# Designing a minibinder against the bacterial ribonuclease P protein

Our target is the protein component of bacterial ribonuclease P.

Target sequence: MRIGDARLVKKSEFDQVFAENQRARTDSLIVMARPNRVGHARLGMVVPKRLLVRAVDRNRVKRCIRESFRLNLGELPACDFVVRLTDKPKPGEEARDLGRTLKRAGQRAMEKWPDVESLAQTTLNPDLPN

Starting binder: DEYEELQKIVDAIKAVIDKYNMSYEDGKEFISKVLDYFEDEDDDYYDIIFQAYNYLYEREQKEKEEQ

Computed backbone of the complex, before any changes:
Amino acid sequence: MRIGDARLVKKSEFDQVFAENQRARTDSLIVMARPNRVGHARLGMVVPKRLLVRAVDRNRVKRCIRESFRLNLGELPACDFVVRLTDKPKPGEEARDLGRTLKRAGQRAMEKWPDVESLAQTTLNPDLPN
Amino acid sequence: DEYEELQKIVDAIKAVIDKYNMSYEDGKEFISKVLDYFEDEDDDYYDIIFQAYNYLYEREQKEKEEQ
């Protein structure tokens, strides 16, 4: 399993997770999970400036999330995970409980959609009306 | 002020969804079309998009609980 392939980068990847997911929460994070076709877990992060104005603080949170994801990667299902900051974390608790929360969101996603074919397709077709 | 402008976008998306009483599926399509206009890939735009989809999610949950 290659860690470098485990990152969401495209808008469409984030969009699909936001549109169809199962979720779990910590005190400061929401985890959204959606099964994928790439065969391993991938991570996207959303750490908005309105919650942490300084870039150093946002980067610290992102590093904590990435490390928690990396440590749990072998136990996560083949889902795309998006982790979004919901509240300012206490220093040192940026990714508290995130490992089990990732597993819970992923478990819920796989229970809802036992295979990727059962997942409703919501991607816009540019040629379709409305 | 940057946050305030982003919030205006979220509020406008919600208002359109409400004005046309969009279904869950139509609302998702609408939000996705709005996303296509944003070429930025920063966290603040993704937060806007999350808030819009979360609004639809909350509407859908409320409809399932409707009495």

Every structure and binding effect here is computed, and would need an experiment to confirm it.

## S32E + F50L

Our model suggests that S32E + F50L severely hinders recognition of the target. In the starting design, our incumbent, S32 on helix 2 only grazes target D15, while F50 on helix 3 rests against target F18, I30, M32 and R84. The candidate cannot be placed reliably on the target. Glutamate may repel D15, or leucine may fit poorly, but we cannot separate the two.

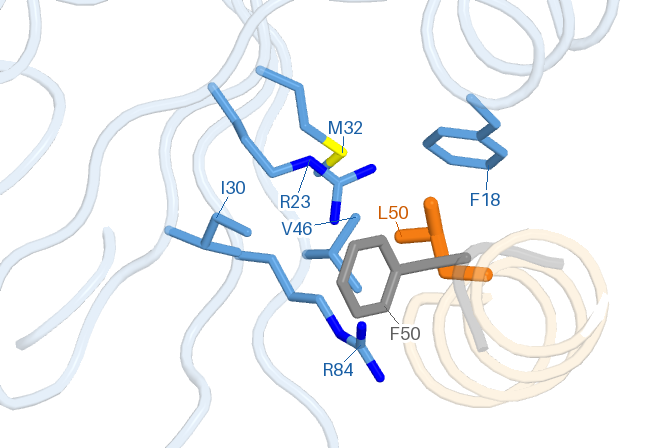
F50L near target F18, I30, M32 and R84, with the old side chain gray, the new one orange and target residues blue. In every panel, a dashed line is a polar contact in that particular model; a bond that most other predictions lack is treated as absent in the text.

## D47G + Y53S

The predicted effect of D47G + Y53S on binding is strongly unfavorable. On helix 3, binder D47 forms salt bridges with target R50 and R84, and binder Y53 hydrogen-bonds to target D15 while lying against F18 and A19. No dependable complex emerges. Both changes strip away interacting groups, and glycine may also loosen the helix.

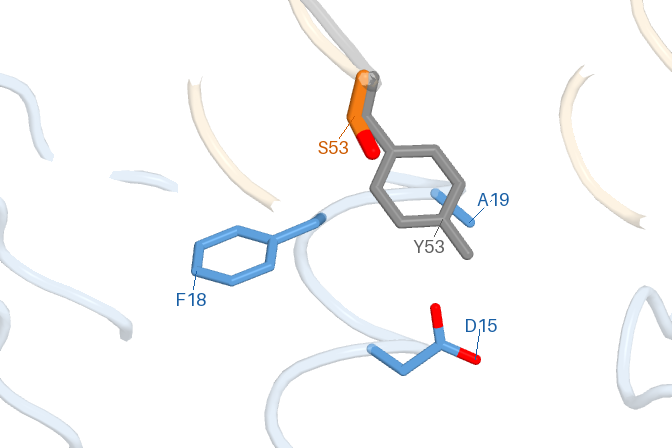
Y53S, laid onto the incumbent's pose, beside target D15, F18 and A19.

## D47W

With D47W alone, modelled binding appears greatly diminished. The binder's aspartate sits against target P48, its negative charge paired with R50 and R84. Tryptophan is bulky and neutral, which may be why this candidate finds no convincing way to dock.

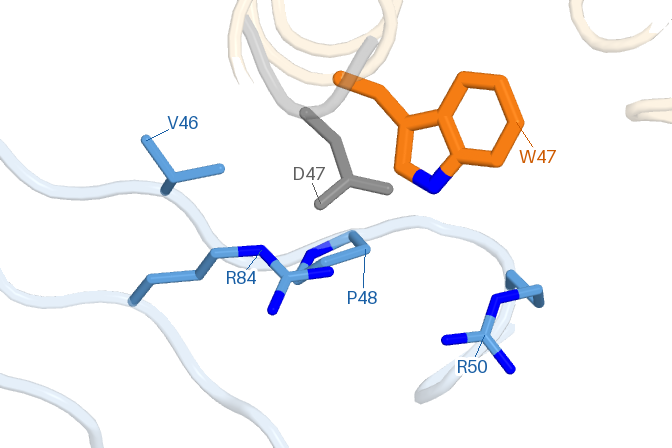
D47W among target V46, P48, R50 and R84.

## D44M

Carrying D44M, the candidate is predicted to be a weaker binder than the incumbent. Binder D44, early in helix 3, leans on target K49 and hydrogen-bonds to its backbone. The new arrangement is uncertain, but methionine is a poor hydrogen-bond acceptor and probably gives up that link.

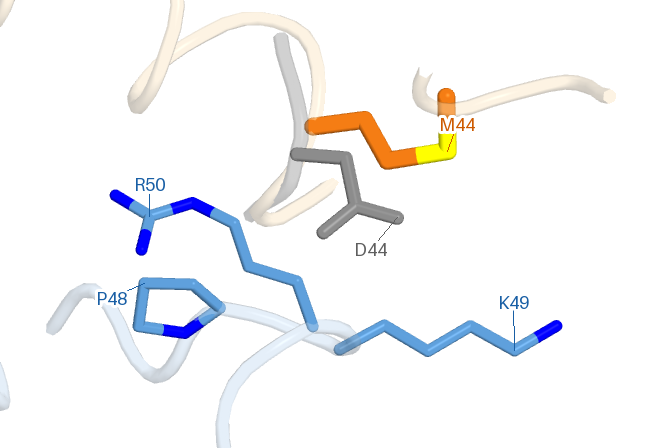
D44M beside target P48, K49 and R50.

## D47Y

Once D47Y is in place, the binder is expected to hold the target far more loosely. Tyrosine can hydrogen-bond, but it cannot replace the salt bridges to target R50 and R84, and the model settles on no clear placement. As with tryptophan, lost charge and added bulk could both matter.

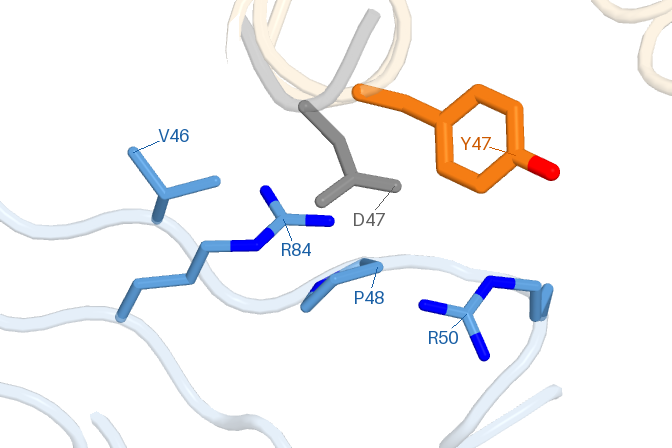
D47Y with target V46, P48, R50 and R84.

## D26M + D47S

Here we have the binder carrying D26M + D47S, which underperforms the incumbent in predicted binding. Binder D26, on helix 2, has no lasting contact with the target, and the candidate's own contacts are too uncertain to read. Serine at 47 is small, which points toward lost charge more than crowding, although D26M could contribute.

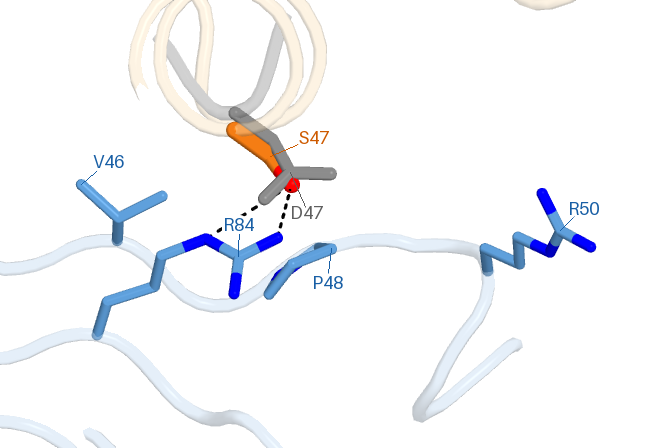
D47S near target V46, P48, R50 and R84.

## D43T

Our model suggests that D43T has little effect on recognition, so the incumbent stays. Binder D43, on helix 3, touches target V46 and V47, hydrogen-bonds to the V47 backbone and pairs with K62. Threonine keeps only the hydrogen bond. Elsewhere, the backbone of binder D36 gains a bond to target K11, and binder E25 no longer sits close to the like-charged target E20. The salt bridge may be dispensable, or these shifts may compensate.

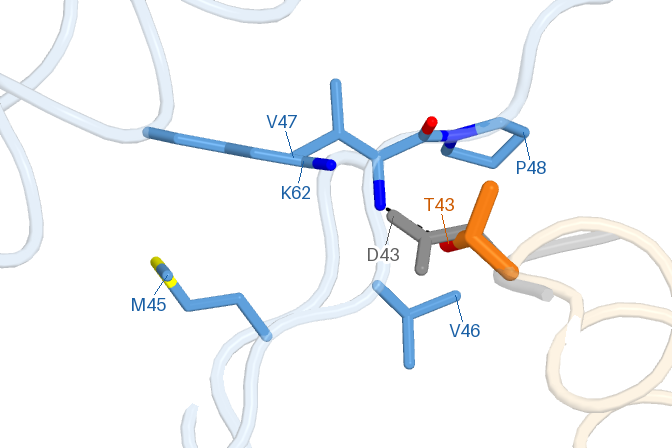
D43T beside target V46, V47 and K62.

## E25L + Y53S

For E25L + Y53S, the computed effect on binding is strongly unfavorable. Leucine on helix 2 should remove a repulsion from target E20, but serine at 53 gives up the ring that covers target D15, F18 and A19. No trustworthy bound structure results. Suspicion falls on Y53S, now shared by two poor candidates, though neither isolates it.

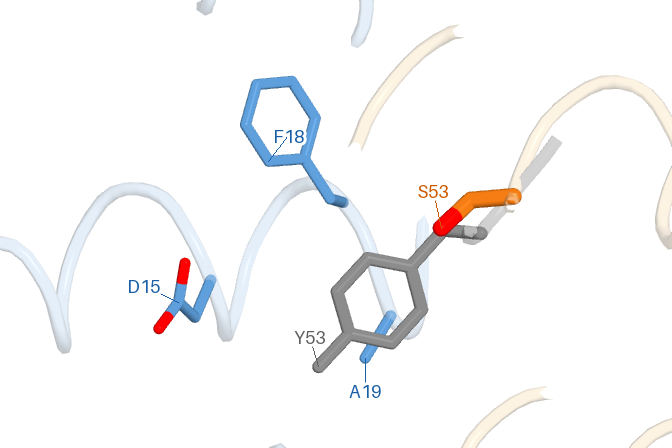
Y53S facing target D15, F18 and A19.

## Y46I

In the presence of Y46I, predicted binding appears essentially unaffected, and the change is not kept. Binder Y46, on helix 3, nestles against target K11, F14, F18 and V46. Isoleucine retains all but V46, which also trades its contact with binder D43 for one with D47. An aliphatic side chain seems able to serve this largely nonpolar patch.

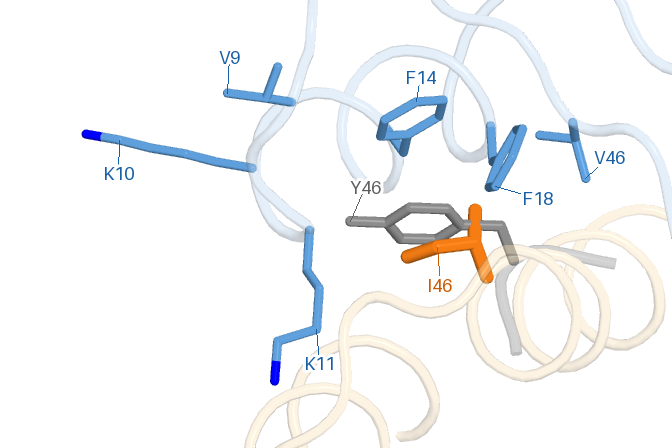
Y46I against target K11, F14, F18 and V46.

## Q51I

Carrying Q51I, the candidate is predicted to be a stronger binder, and it becomes the incumbent. Glutamine and isoleucine alike only brush target R50 and R84 from helix 3. Binder E25 is no longer close to target E20, and binder Y57 loses its contact with target R23. These contacts do not clearly explain the gain.

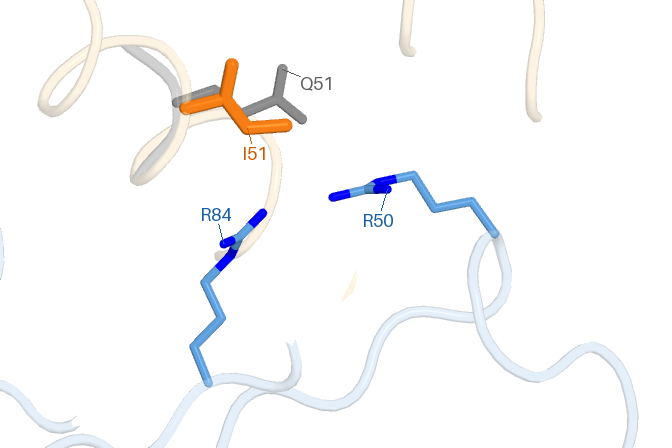
Q51I near target R50 and R84.

## Y46F

Once Y46F is added, the binder is expected to bind much more loosely than the incumbent. We lose any reliable view of the contacts with target K11, F14, F18 and V46. Only a hydroxyl is removed, yet isoleucine also lacks it and is tolerated in the starting design, so the result remains unexplained.

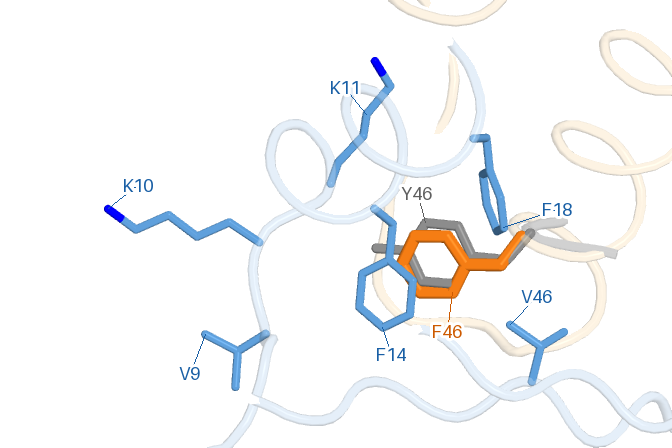
Y46F among target K11, F14, F18 and V46.

## Y46M + N54E

Now take the binder carrying Y46M + N54E, which outperforms the incumbent in modelled binding. Both changes are carried forward with Q51I. Methionine keeps the packing against target F14, F18 and V46 but lets go of K11. Further along helix 3, glutamate turns a hydrogen bond with target R23 into a salt bridge. Binder K28 and E41 lose their packing on target A19 and K11, respectively. Either a flexible nonpolar fit or the new charge pair could account for the gain.

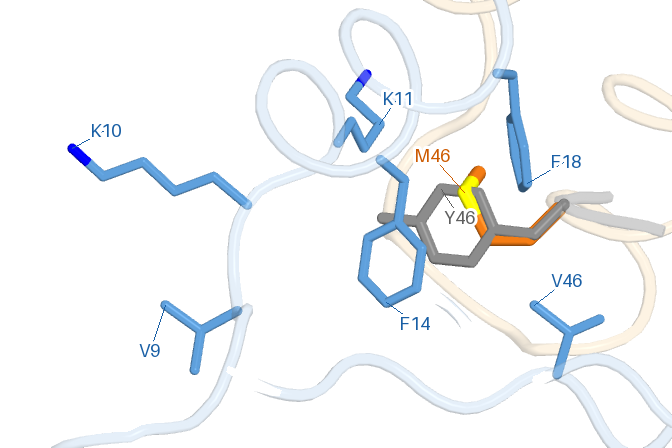
Y46M beside target K11, F14, F18 and V46.

## I48Y

Our model suggests that I48Y badly hinders recognition of the target. Binder I48, on helix 3, makes no consistent target contact, and tyrosine only skims target R50. Binder K28 and E41 even regain their packing, so the interface offers no explanation. Perhaps the larger ring disturbs the binder's own fold.

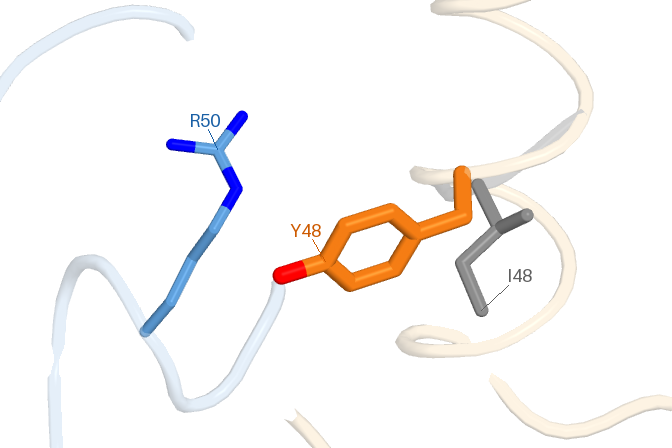
I48Y near target R50.

## M46I + Y53F

The predicted effect of M46I + Y53F is highly unfavorable. In the incumbent, M46 meets target F14, F18 and V46, and Y53 hydrogen-bonds to target D15; the candidate has no well-defined bound position. Phenylalanine cannot make that bond. Since isoleucine at 46 is tolerated in the starting design, the missing hydroxyl is a plausible cause, though losing methionine may matter too.

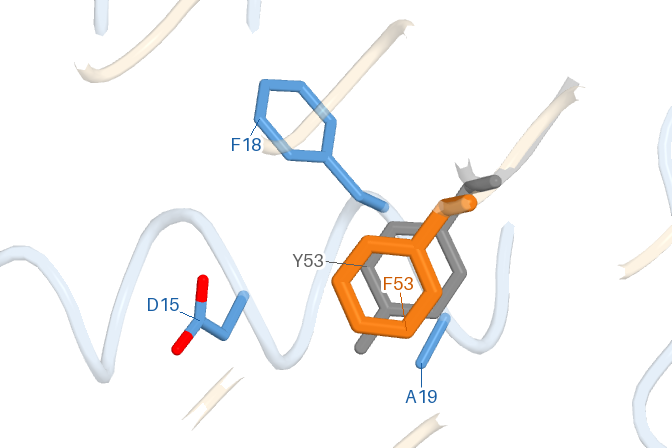
Y53F with target D15, F18 and A19.

## I49L

With I49L, computed binding appears sharply diminished. Both side chains reach from helix 3 to target F18. Around them, binder Y24 and E41 gain hydrogen bonds to the target backbone, while the backbone of binder D36 loses its bond to target K11. Different branching may shift how the binder sits, but the contacts do not explain so large a loss.

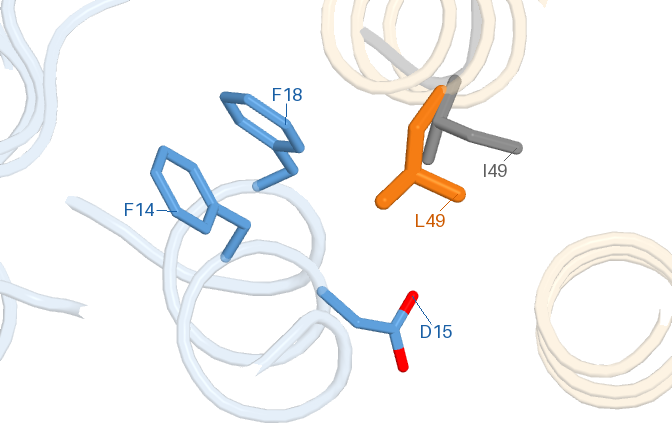
I49L beside target F14, D15 and F18.

## F50D

Carrying F50D, the candidate is predicted to be a far weaker binder than the incumbent. Phenylalanine lies against target F18, I30, M32 and R84, and with aspartate no credible complex forms in the model. Despite the nearby arginine, burying a charge against this mostly nonpolar surface is probably costly.

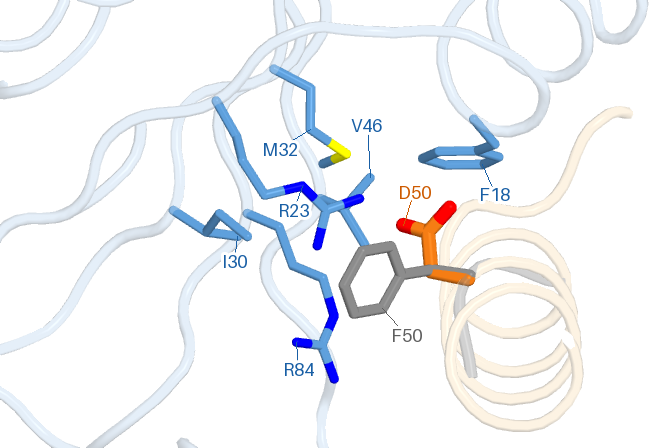
F50D, laid onto the incumbent's pose, near target F18, I30, M32 and R84.

## F50A

Once F50A is in place, the binder is expected to bind more tightly, and this candidate becomes the incumbent. Alanine still touches target F18 and R84 but gives up I30 and M32, while binder K28 regains target A19. A small, uncharged, helix-favoring residue may let the surfaces settle together more comfortably. Notice that a side chain can touch less of the target and still improve the prediction.

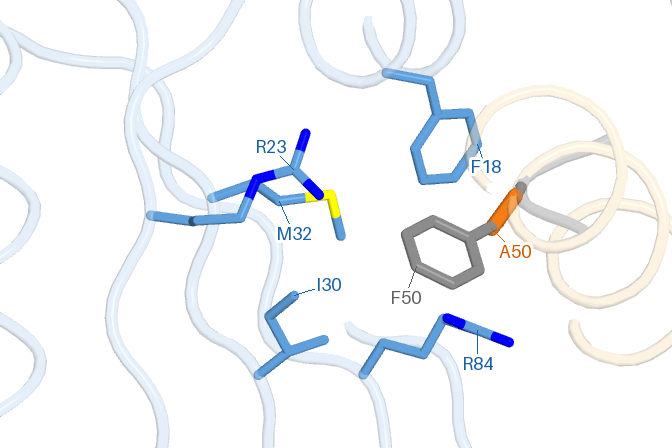
F50A with target F18, I30, M32 and R84.

## S32R + Y53L

Here is the binder carrying S32R + Y53L, which falls far short of the incumbent in predicted binding. In the incumbent, both S32 and Y53 hydrogen-bond to target D15; the candidate cannot be docked with any certainty. Leucine cannot make that bond, and arginine, despite its complementary charge, may be too long for serine's place. Either could be responsible.

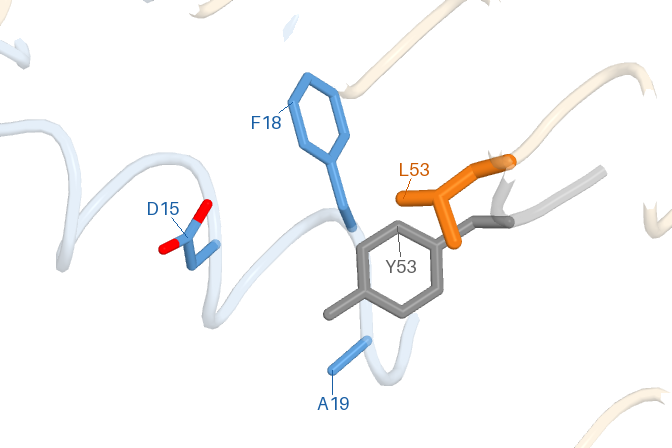
Y53L facing target D15, F18 and A19.

## L35I

Our model suggests that L35I leaves recognition about the same, and the incumbent stays. On helix 2, both residues lie against target K11 and D15 and hydrogen-bond to K11 through the binder's backbone. That bond needs no particular side chain, which may help explain the tolerance.

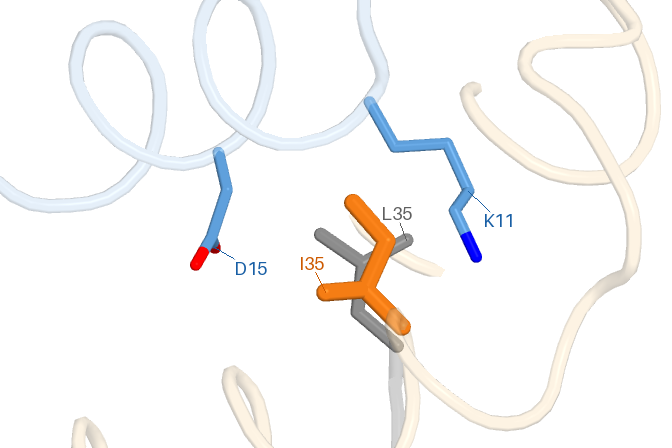
L35I beside target K11 and D15.

## Y46M + F50A + Q51I + N54E

The best design overall carries these four changes, all on helix 3, and is predicted to bind far better than the start, with a confidently modelled interface.

Final binder: DEYEELQKIVDAIKAVIDKYNMSYEDGKEFISKVLDYFEDEDDDYMDIIAIAYEYLYEREQKEKEEQ

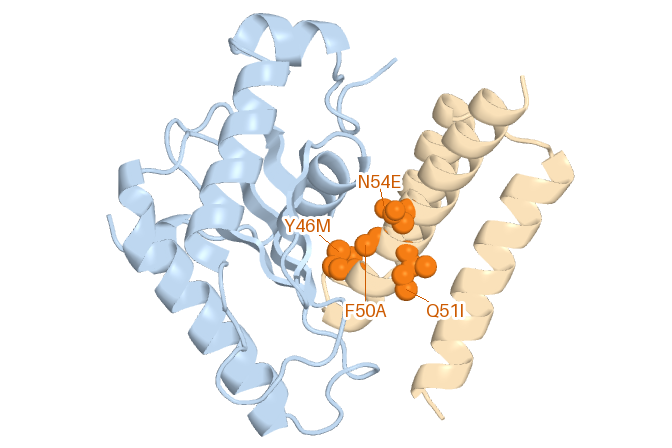
The whole final complex, with the target pale blue, the binder pale orange and the side chains of Y46M + F50A + Q51I + N54E as orange spheres.

So what does this target want? The predictions favor a helix that covers the nonpolar patch around target F14, F18 and V46, with polar anchors beside it. On the binder, that means aspartate at 47 for target R50 and R84, and aspartate at 44 for the target K49 backbone. At 43, aspartate or threonine can bond to the target V47 backbone. Tyrosine at 53 offers both a ring and a hydroxyl for target D15, although it is only ever replaced alongside another change. Helix 2 adds support, with binder K28, S32 and L35 meeting target E20, D15 and K11, respectively.

Over the nonpolar patch, the predictions favor binder M46, I49 and a small A50, with I51 at the edge. Binder M46 shares its credit with E54, whose salt bridge to target R23 is not among the final contacts.

They disfavor neutral replacements for binder D47, methionine at 44, a negative charge at 50 and tyrosine at 48. They also warn against assuming that a similar side chain is safe, since Y46F and I49L each bring a large predicted loss.